The target is a carrier domain-containing protein from Actinomycetes.

Target sequence: MSETDNRMASETLLAWVVDECKQLGLRVTGGDDDFFEAGGTSLTAVKLIERAEREFGDDSLPADELFTDSRITDIVASIQRNTKPADAVTD

Starting antibody Fv, numbered sequentially along each chain: VH: QVQLVQSGAEVKKPGSSVKVSCKASGYTSTRYRDSWVRQAPGQGLEYLGYISSNDGYTNYNDKFKGRVTITADKSTSTAYMELSSLRSEDTAVYYCARRLRRASGEPDYVWGQGTMVTVSS VL: DVVMTQSPLSLPVTLGQPASISCRSSQSLLLFLRLGTLYWFQQRPGQSPRRLIYKVSNRYSGVPDRFSGSGSGTDFTLKISRVEAEDVGVYYCMQDFLVPYTFGQGTKLEIK

Folding the sequences together gives this model.
């Protein structure tokens, strides 16, 4: 896995997060913005988490991470670390 | 089934450090979060911190920040918790606990057997 | 930190009778209940904790249906419809909405 592939995935996800935040009514333009400073609330945070789960799978944006590290770049990192890998768990 | 096996009991002197390991077995690991929780004798459960499997992101309880370090080795499916500057009040059973999702999508939460750490002069 | 307060701390119950354990959070969890913010764990004597309930009311696989969870906002309840001998132990609620994760003090269930 090259560093270039990781950067491109991050840029695509960044655009997705920015667009979802704008749809929720936030003043977000880029990765340095903070979700709550841009107008986010607990309600819009829950909506973003639900949208992330619909798009990327269950637990893809944990509430504890969003409320701890709320810059848009942090939200992108949170989704990346929590996106389901290819591995499987067997009983 | 996921099984978490922890390293054996330790007796330590005040001021020293302890490193407890937690090895997962029974399958190839998926995305998960490993938390460390301790229980002093006769007491309740106290959270120390966690590490995320994919990128090694850690979060520590501020009470222990500066004394606790949580690491992982994905090649061996093993997580580690190191607690430094030990005091007598650090005497406790230390647990690892893994929050994960199964391939079916079903959530799970698995606890290790615990590691007794005794701090005494 | 979110403080989780359990009551009672000691719960003697006659075998076959129901048991009810209360857990109260210092902050409302109302908006986040379906996102996995409230758990229940059981610790039998001499054993490590084991999972019972996630997201307030969902039983983990393998947990008997005599266990049920309910609640909203700041008030949550674990019920055992008919206590069995194997249910002896300490029960903990836990929140994972904010770090640090916090547990209730534990409720020791005993057969009287």
């Amino acid at each position: 896995m090259s560093e270039t592939d990781n950067r491109m995935a991050s840029e695509t996800l960044l655009a997705w997060v920015v667009d979802e935040c704008k749809q929720l009514g936030l003043r977000v333009t880029g990765g340095d913005d903070d979700f709550f400073e841009a107008g986010g609330t607990s309600l819009t945070a829950v909506k973003l988490i639900e949208r992330a789960e619909r798009e990327f799978g269950d637990d893809s944006l944990p509430a504890d991470e969003l409320f701890t590290d709320s810059r848009i770049t942090d939200i992108v990192a949170s989704i990346q670390r929590n996106t389901k890998p290819a591995d499987a768990v067997t009983d | 089934q996921v099984q978490l096996v922890q390293s054996g009991a330790e007796v330590k002197k005040p001021g020293s450090s302890v490193k407890v390991s937690c090895k997962a077995s029974g399958y190839t690991s998926t995305r998960y979060r490993d938390s460390w929780v301790r229980q002093a004798p006769g007491q309740g459960l106290e959270y120390l911190g966690y590490i995320s499997s994919n990128d090694g992101y850690t979060n520590y309880n501020d009470k222990f920040k500066g004394r606790v370090t949580i690491t992982a080795d994905k090649s061996t499916s093993t997580a580690y918790m190191e607690l430094s500057s030990l005091r007598s009040e650090d005497t406790a059973v230390y647990y690892c606990a893994r929050r994960l999702r199964r391939a079916s999508g079903e959530p799970d939460y698995v606890w290790g057997q615990g590691t007794m750490v005794t701090v005494s002069s | 930190d979110v403080v989780m307060t359990q009551s009672p701390l000691s719960l003697p119950v006659t075998l076959g009778q129901p048991a009810s354990i209360s857990c109260r959070s210092s902050q409302s969890l109302l908006l986040f209940l379906r996102l996995g913010t409230l758990y229940w764990f059981q610790q039998r004597p001499g054993q490590s904790p084991r999972r019972l309930i996630y997201k307030v009311s969902n039983r983990y696989s393998g947990v008997p249906d005599r266990f049920s969870g309910s609640g909203s906002g700041t008030d949550f309840t674990l019920k055992i419809s008919r206590v069995e001998a194997e249910d002896v132990g300490v029960y903990y609620c836990m929140q994972d909405f904010l770090v640090p994760y916090t547990f209730g003090q534990g409720t020791k269930l005993e057969i009287k």

All structures and binding outcomes described here come from computation, not from measurement.

Trial 1. With the starting design as the reference, what follows from changing heavy-chain arginine 33 to tyrosine and heavy-chain alanine 103 to valine?

Result: The pair is predicted to weaken binding greatly and is dropped. Heavy-chain Arg33, in CDR-H1, forms salt bridges with target Asp64 and Glu65, while Ala103, in CDR-H3, only grazes target Val89. The variant cannot be placed reliably on the target. Losing the positive charge beside these acids is the likely cause, though the mutations are not tested separately.

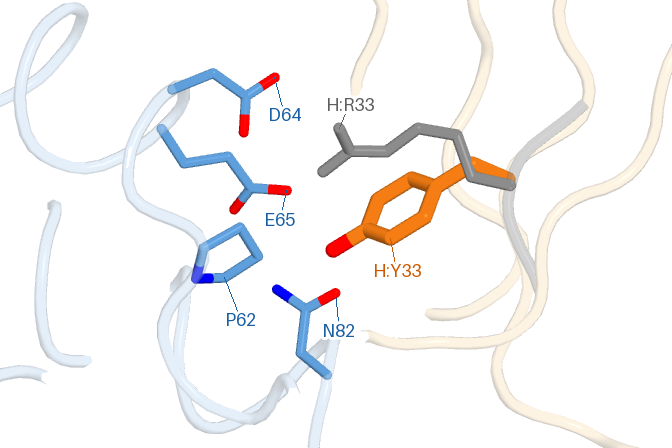
Heavy-chain arginine 33 (gray) to tyrosine (orange), laid onto the earlier pose, with target Pro62, Asp64, Glu65 and Asn82 in blue. The close-ups each come from a single predicted structure, whose polar contacts are dashed; only those that persist from model to model count as bonds in the text.

Trial 2. What about heavy-chain arginine 33 to phenylalanine, with heavy-chain asparagine 59 to aspartate?

Result: This variant is far inferior by the score, and the reference stands. No dependable binding mode emerges. Phenylalanine cannot replace the salt bridges to target Asp64 and Glu65. Heavy-chain Asn59, in CDR-H2, only brushes target Thr68, but an aspartate there may add repulsion near an acidic surface.

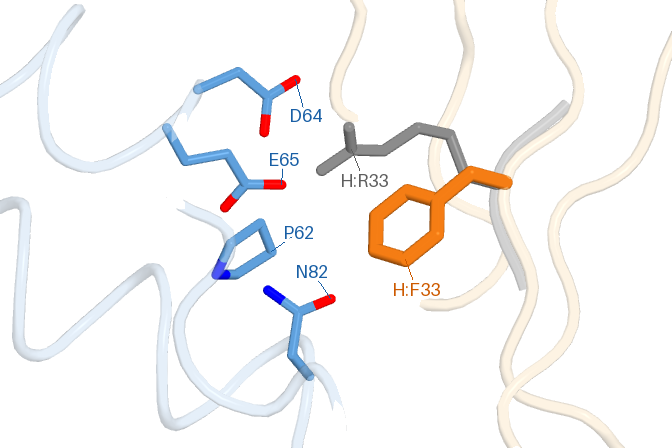
Heavy-chain arginine 33 to phenylalanine, near target Pro62, Asp64, Glu65 and Asn82.

Trial 3. How does the design respond to light-chain leucine 31 to glycine and light-chain tyrosine 101 to aspartate?

Result: The combination is computed to be unfavorable and is not kept. Light-chain Leu31, in CDR-L1, rests against target Ser42 and Leu43, contacts that glycine loses. Light-chain Tyr101, in CDR-L3, packs against and hydrogen-bonds to target Asp64, whereas aspartate sets a like charge beside it. Either change could be costly, and a new hydrogen bond from heavy-chain Tyr50 to target Glu65 apparently does not compensate.

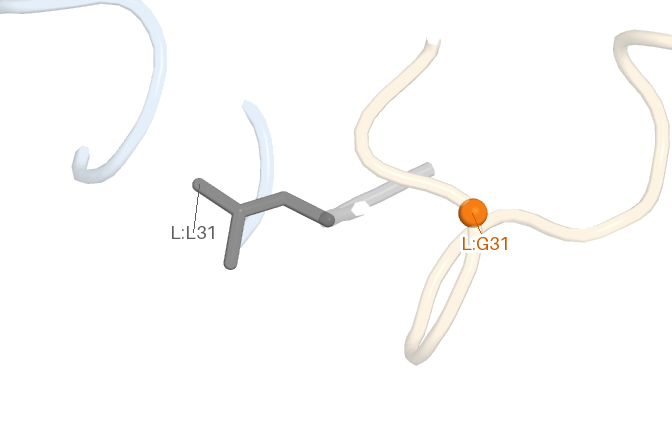
Light-chain leucine 31 to glycine, with the old binder laid onto the new pose and no target residue near enough to draw.

Trial 4. What is the effect of heavy-chain alanine 103 to arginine together with light-chain phenylalanine 32 to leucine?

Result: Predicted binding is about unchanged, so the reference stays. Heavy-chain Arg103 skims target Val89, as alanine does. In CDR-L1, leucine gives up the phenylalanine's packing against target Val46 and Phe67. Meanwhile, heavy-chain Arg101 trades its salt bridge with target Asp58 for a hydrogen bond to that residue's backbone. The lost packing seems either dispensable or offset.

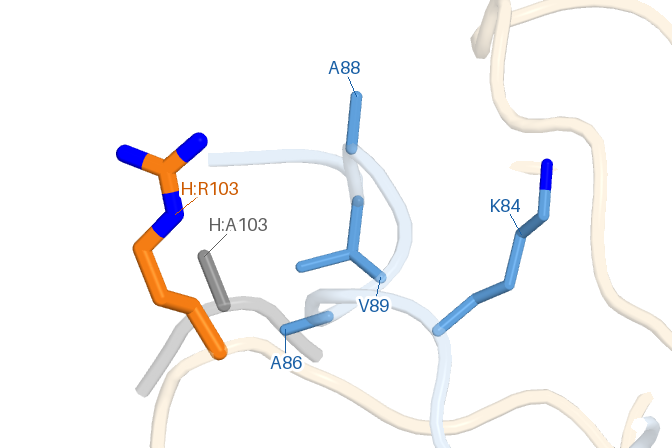
Heavy-chain alanine 103 to arginine, near target Lys84, Ala86, Ala88 and Val89.

Trial 5. What if heavy-chain tyrosine 57 to arginine accompanies light-chain phenylalanine 32 to leucine?

Result: The pair is computed to be highly unfavorable and is discarded. Heavy-chain Tyr57, in CDR-H2, lies against target Glu65 and Arg81 and hydrogen-bonds to target Asp69. The variant has no trustworthy pose. Since the light-chain mutation is tolerated in trial 4, suspicion falls on losing the tyrosine, whose flat ring and hydroxyl a flexible arginine may imitate poorly.

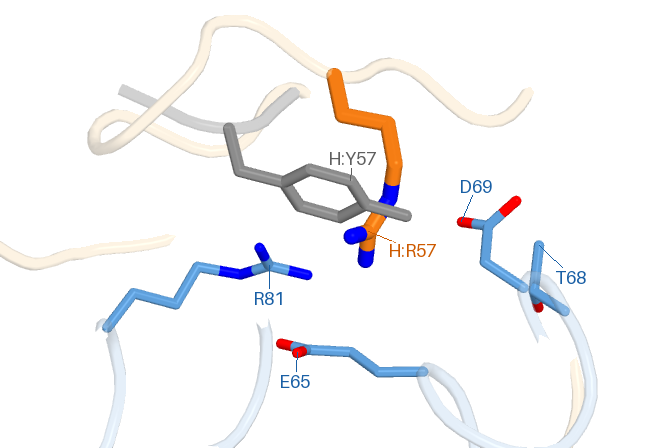
Heavy-chain tyrosine 57 to arginine, among target Glu65, Thr68, Asp69 and Arg81.

Trial 6. How does light-chain valine 99 to alanine fare?

Result: It is about level with the reference by the score and is not adopted. This CDR-L3 valine packs against target Asp64, while the shorter alanine only just reaches target Asp64 and Thr68. Elsewhere, heavy-chain Tyr57 gains packing with target Asp69 and heavy-chain Arg101 lets go of target Asp58, among other shifts. The valine's bulk does not appear essential.

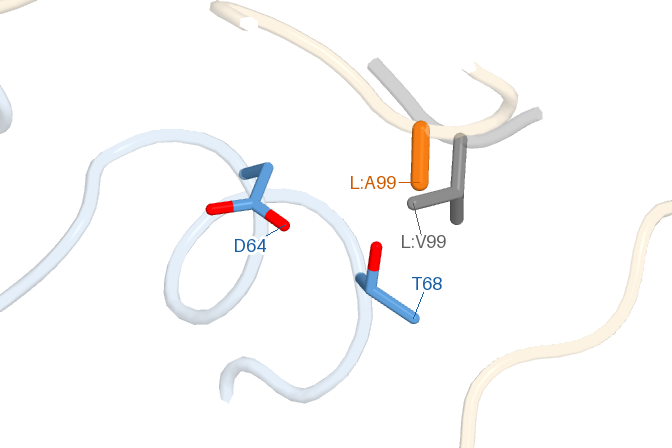
Light-chain valine 99 to alanine, beside target Asp64 and Thr68.

Trial 7. What comes of heavy-chain threonine 30 to alanine plus heavy-chain asparagine 54 to leucine?

Result: These mutations are predicted to weaken binding, and neither is kept. In CDR-H1, alanine retains little of the threonine's contact with target Asp87. In CDR-H2, leucine packs against target Arg81 and Lys84, but its hydrocarbon side chain cannot make the asparagine's hydrogen bond to the Arg81 backbone. Removing polar groups from this polar region may explain the decline, though the share of each mutation is unknown.

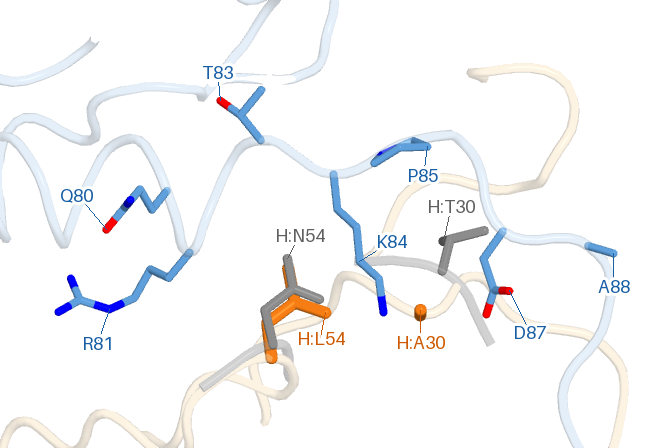
Heavy-chain asparagine 54 to leucine and threonine 30 to alanine, with target residues including Arg81, Lys84 and Asp87.

Trial 8. What happens with heavy-chain arginine 33 to asparagine and heavy-chain tyrosine 57 to glutamate?

Result: By the score the variant is far inferior, leaving the reference in place. Its position on the target is uncertain, so only the old contacts offer clues. Asparagine is short and neutral and cannot form salt bridges with target Asp64 and Glu65. Glutamate removes the ring and would bring negative charge toward target Glu65 and Asp69.

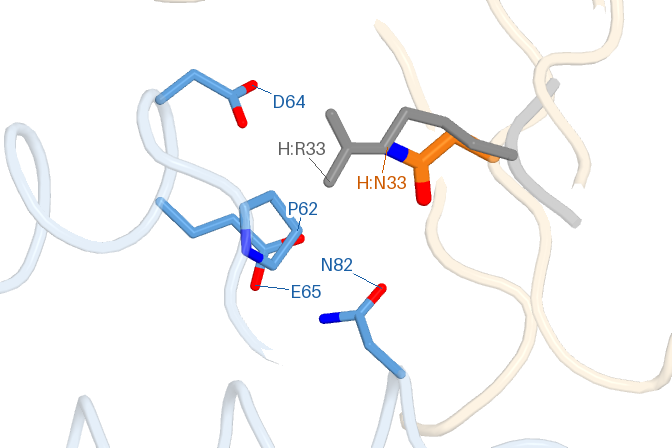
Heavy-chain arginine 33 to asparagine, laid onto the earlier pose near target Pro62, Asp64, Glu65 and Asn82.

Trial 9. What does light-chain phenylalanine 32 to leucine do alone?

Result: It is computed to be roughly neutral and is not carried forward. Packing against target Val46 and Phe67 again disappears, with no lasting contact from the leucine. A visible contact can therefore contribute little. This also supports the inference that the heavy-chain mutation drives the large loss in trial 5.

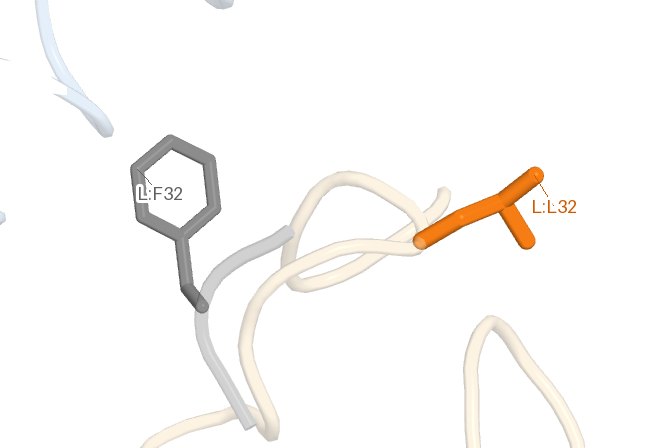
Light-chain phenylalanine 32 to leucine, with the old binder laid onto the new pose and no target residue within drawing range.

Trial 10. How do light-chain leucine 35 to threonine and light-chain leucine 98 to proline affect the design?

Result: Binding is predicted to weaken sharply, and both are dropped. Leu35 in CDR-L1 sits against target Val46 and Ile49, and Leu98 in CDR-L3 against target Phe67. The variant yields no reliable complex. Threonine offers less nonpolar surface, and proline both shortens the reach and constrains the loop, so either could disrupt the fit to this hydrophobic patch.

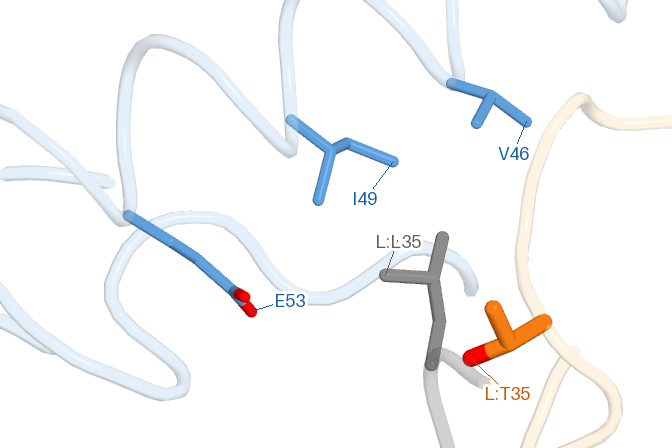
Light-chain leucine 35 to threonine, laid onto the earlier pose near target Val46, Ile49 and Glu53.

Trial 11. What does heavy-chain tyrosine 57 to aspartate do alone?

Result: It is computed to be strongly unfavorable, so the reference holds. Changing this position is by itself enough to leave the pose unresolved. Aspartate may repel target Glu65 and Asp69, but the arginine variant also fares badly. The more general explanation is probably the loss of tyrosine's packing and hydrogen bond.

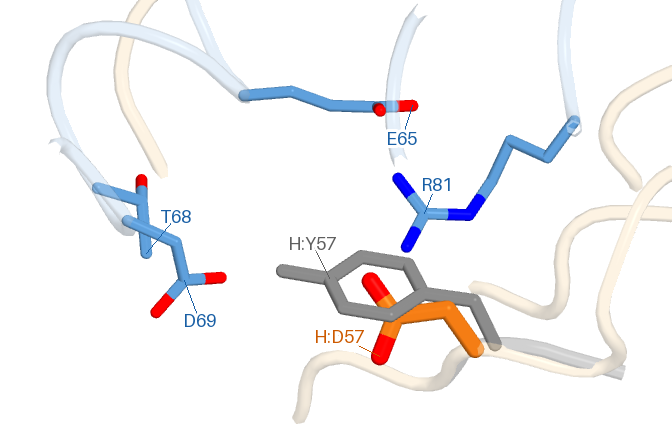
Heavy-chain tyrosine 57 to aspartate, laid onto the earlier pose among target Glu65, Thr68, Asp69 and Arg81.

Trial 12. What is the effect of light-chain tyrosine 101 to histidine?

Result: The mutation is predicted to strengthen binding, and this variant becomes the reference. Histidine keeps the hydrogen bond to target Asp64 without the tyrosine's packing. Heavy-chain Tyr57 gains packing with target Asp69, while heavy-chain Tyr27 leaves target Val89 and light-chain Leu31 leaves target Ser42. A smaller hydrogen-bond donor may fit more comfortably beside the acid, although the contacts do not clearly explain the gain.

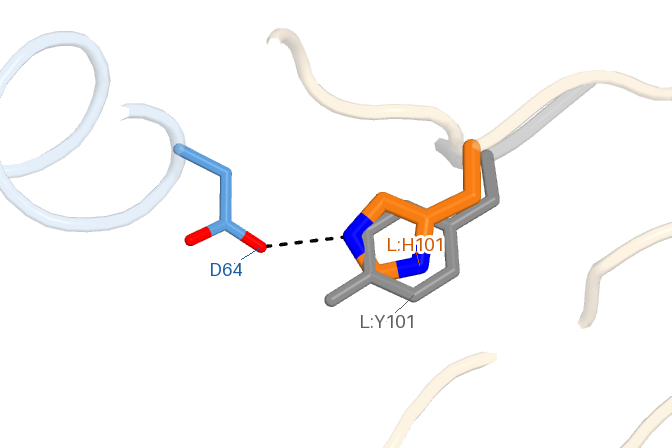
Light-chain tyrosine 101 to histidine, beside target Asp64.

Trial 13. What follows from heavy-chain arginine 33 to asparagine with heavy-chain tyrosine 57 to lysine?

Result: The pair is far inferior to the new reference by the score and is discarded. No convincing pose is found. Lysine supplies a positive charge, but apparently cannot make up for removing both the arginine's salt bridges and the tyrosine's fit against target Glu65, Asp69 and Arg81.

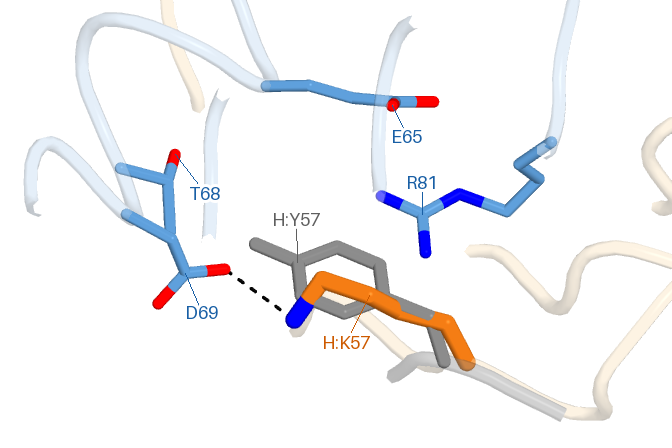
Heavy-chain tyrosine 57 to lysine, among target Glu65, Thr68, Asp69 and Arg81.

Trial 14. How do heavy-chain asparagine 59 to tyrosine and heavy-chain alanine 103 to glutamate fare?

Result: Computed binding hardly changes, and neither is adopted. In the reference, these positions lightly touch target Thr68 and Lys84, respectively, and neither replacement holds a contact. Light-chain Leu31 and Phe32 gain packing while light-chain Phe97 loses it. The mutated sites seem peripheral, which would explain their tolerance of added size and charge here.

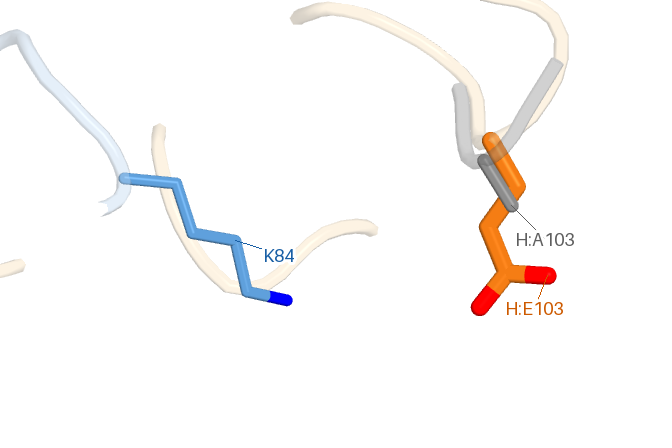
Heavy-chain alanine 103 to glutamate, near target Lys84.

Trial 15. What comes of heavy-chain arginine 31 to serine plus light-chain phenylalanine 97 to leucine?

Result: Together they are computed to be favorable, and both join the reference. In CDR-H1, serine gives up the arginine's hydrogen bond to the backbone of target Asn82 and only grazes target Lys84 and Pro85. In CDR-L3, leucine loses contact with target Ala63 but keeps the packing against target Phe67 and the backbone-to-backbone hydrogen bond with target Asp64.

Elsewhere, packing appears between heavy-chain Asn54 and target Lys84, light-chain Leu31 and target Leu43, and light-chain Leu35 and target Val46, while heavy-chain Arg101 loses its salt bridge to target Asp58. Smaller side chains may let neighbors settle closer, but neither mutation can be credited alone.

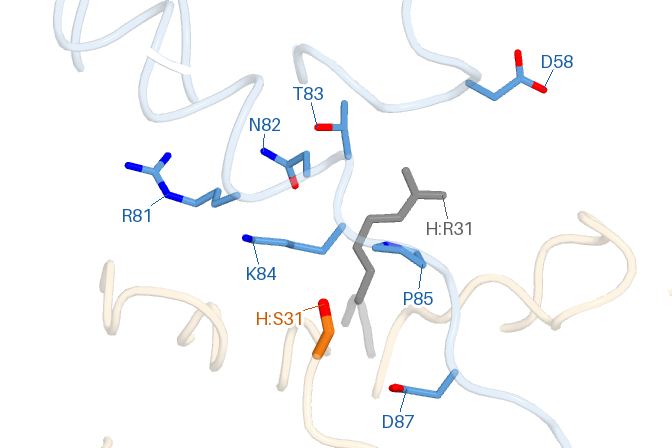
Heavy-chain arginine 31 to serine, with target residues including Asn82, Thr83, Lys84 and Pro85.

Trial 16. How does the design respond to heavy-chain leucine 100 to valine?

Result: The variant is inferior by the score and is not kept. Neither side chain at this CDR-H3 position contacts the target consistently, and heavy-chain Arg101 even gains packing with target Asp58, so the contacts do not explain the outcome. Valine branches close to the backbone and might alter the loop's shape.

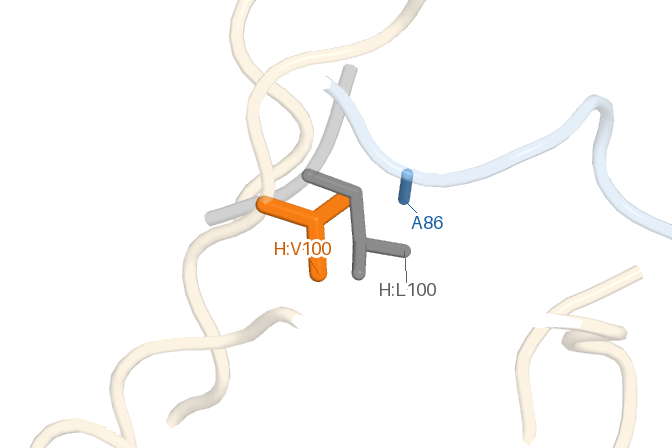
Heavy-chain leucine 100 to valine, near target Ala86.

The best design overall comes from trial 15. It carries light-chain tyrosine 101 to histidine, heavy-chain arginine 31 to serine and light-chain phenylalanine 97 to leucine. It is far superior to the start by the score, and its interface is predicted with confidence.

Final sequence: VH: QVQLVQSGAEVKKPGSSVKVSCKASGYTSTSYRDSWVRQAPGQGLEYLGYISSNDGYTNYNDKFKGRVTITADKSTSTAYMELSSLRSEDTAVYYCARRLRRASGEPDYVWGQGTMVTVSS VL: DVVMTQSPLSLPVTLGQPASISCRSSQSLLLFLRLGTLYWFQQRPGQSPRRLIYKVSNRYSGVPDRFSGSGSGTDFTLKISRVEAEDVGVYYCMQDLLVPHTFGQGTKLEIK

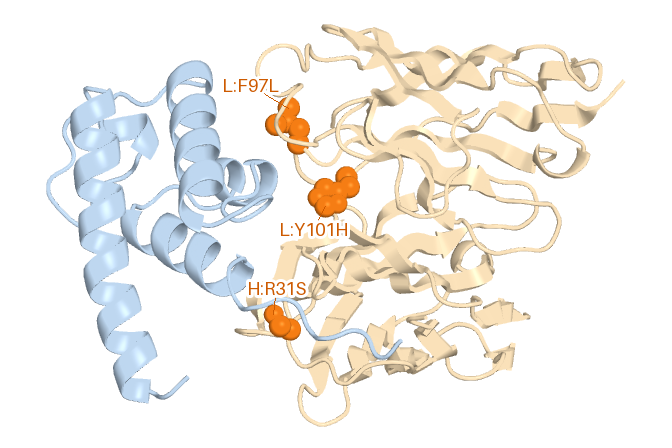
The whole final complex, with the target pale blue, the binder pale orange and the side chains that differ from the start as orange spheres.

The predictions favor a binder that meets the target's acidic Asp64, Glu65 and Asp69 with well-placed partners: a positive arginine at heavy-chain 33, a tyrosine's ring and hydroxyl at heavy-chain 57, and a compact hydrogen-bonding histidine at light-chain 101. Against the target's hydrophobic Leu43, Val46, Ile49 and Phe67, they favor nonpolar side chains, here leucines at light-chain 31, 35, 97 and 98. They also favor small polar residues at heavy-chain 30, 31 and 54, and leucine over valine at heavy-chain 100. Apart from heavy-chain 57 and 100 and light-chain 101, these preferences rest on paired mutations.

Heavy-chain 103 and light-chain 32 and 99 appear more forgiving. The changes to avoid, by these predictions, are removing the charge at heavy-chain 33, exchanging heavy-chain Tyr57 for a residue of either charge, placing acids beside the target's acids, and trimming the leucines that cover its hydrophobic patch.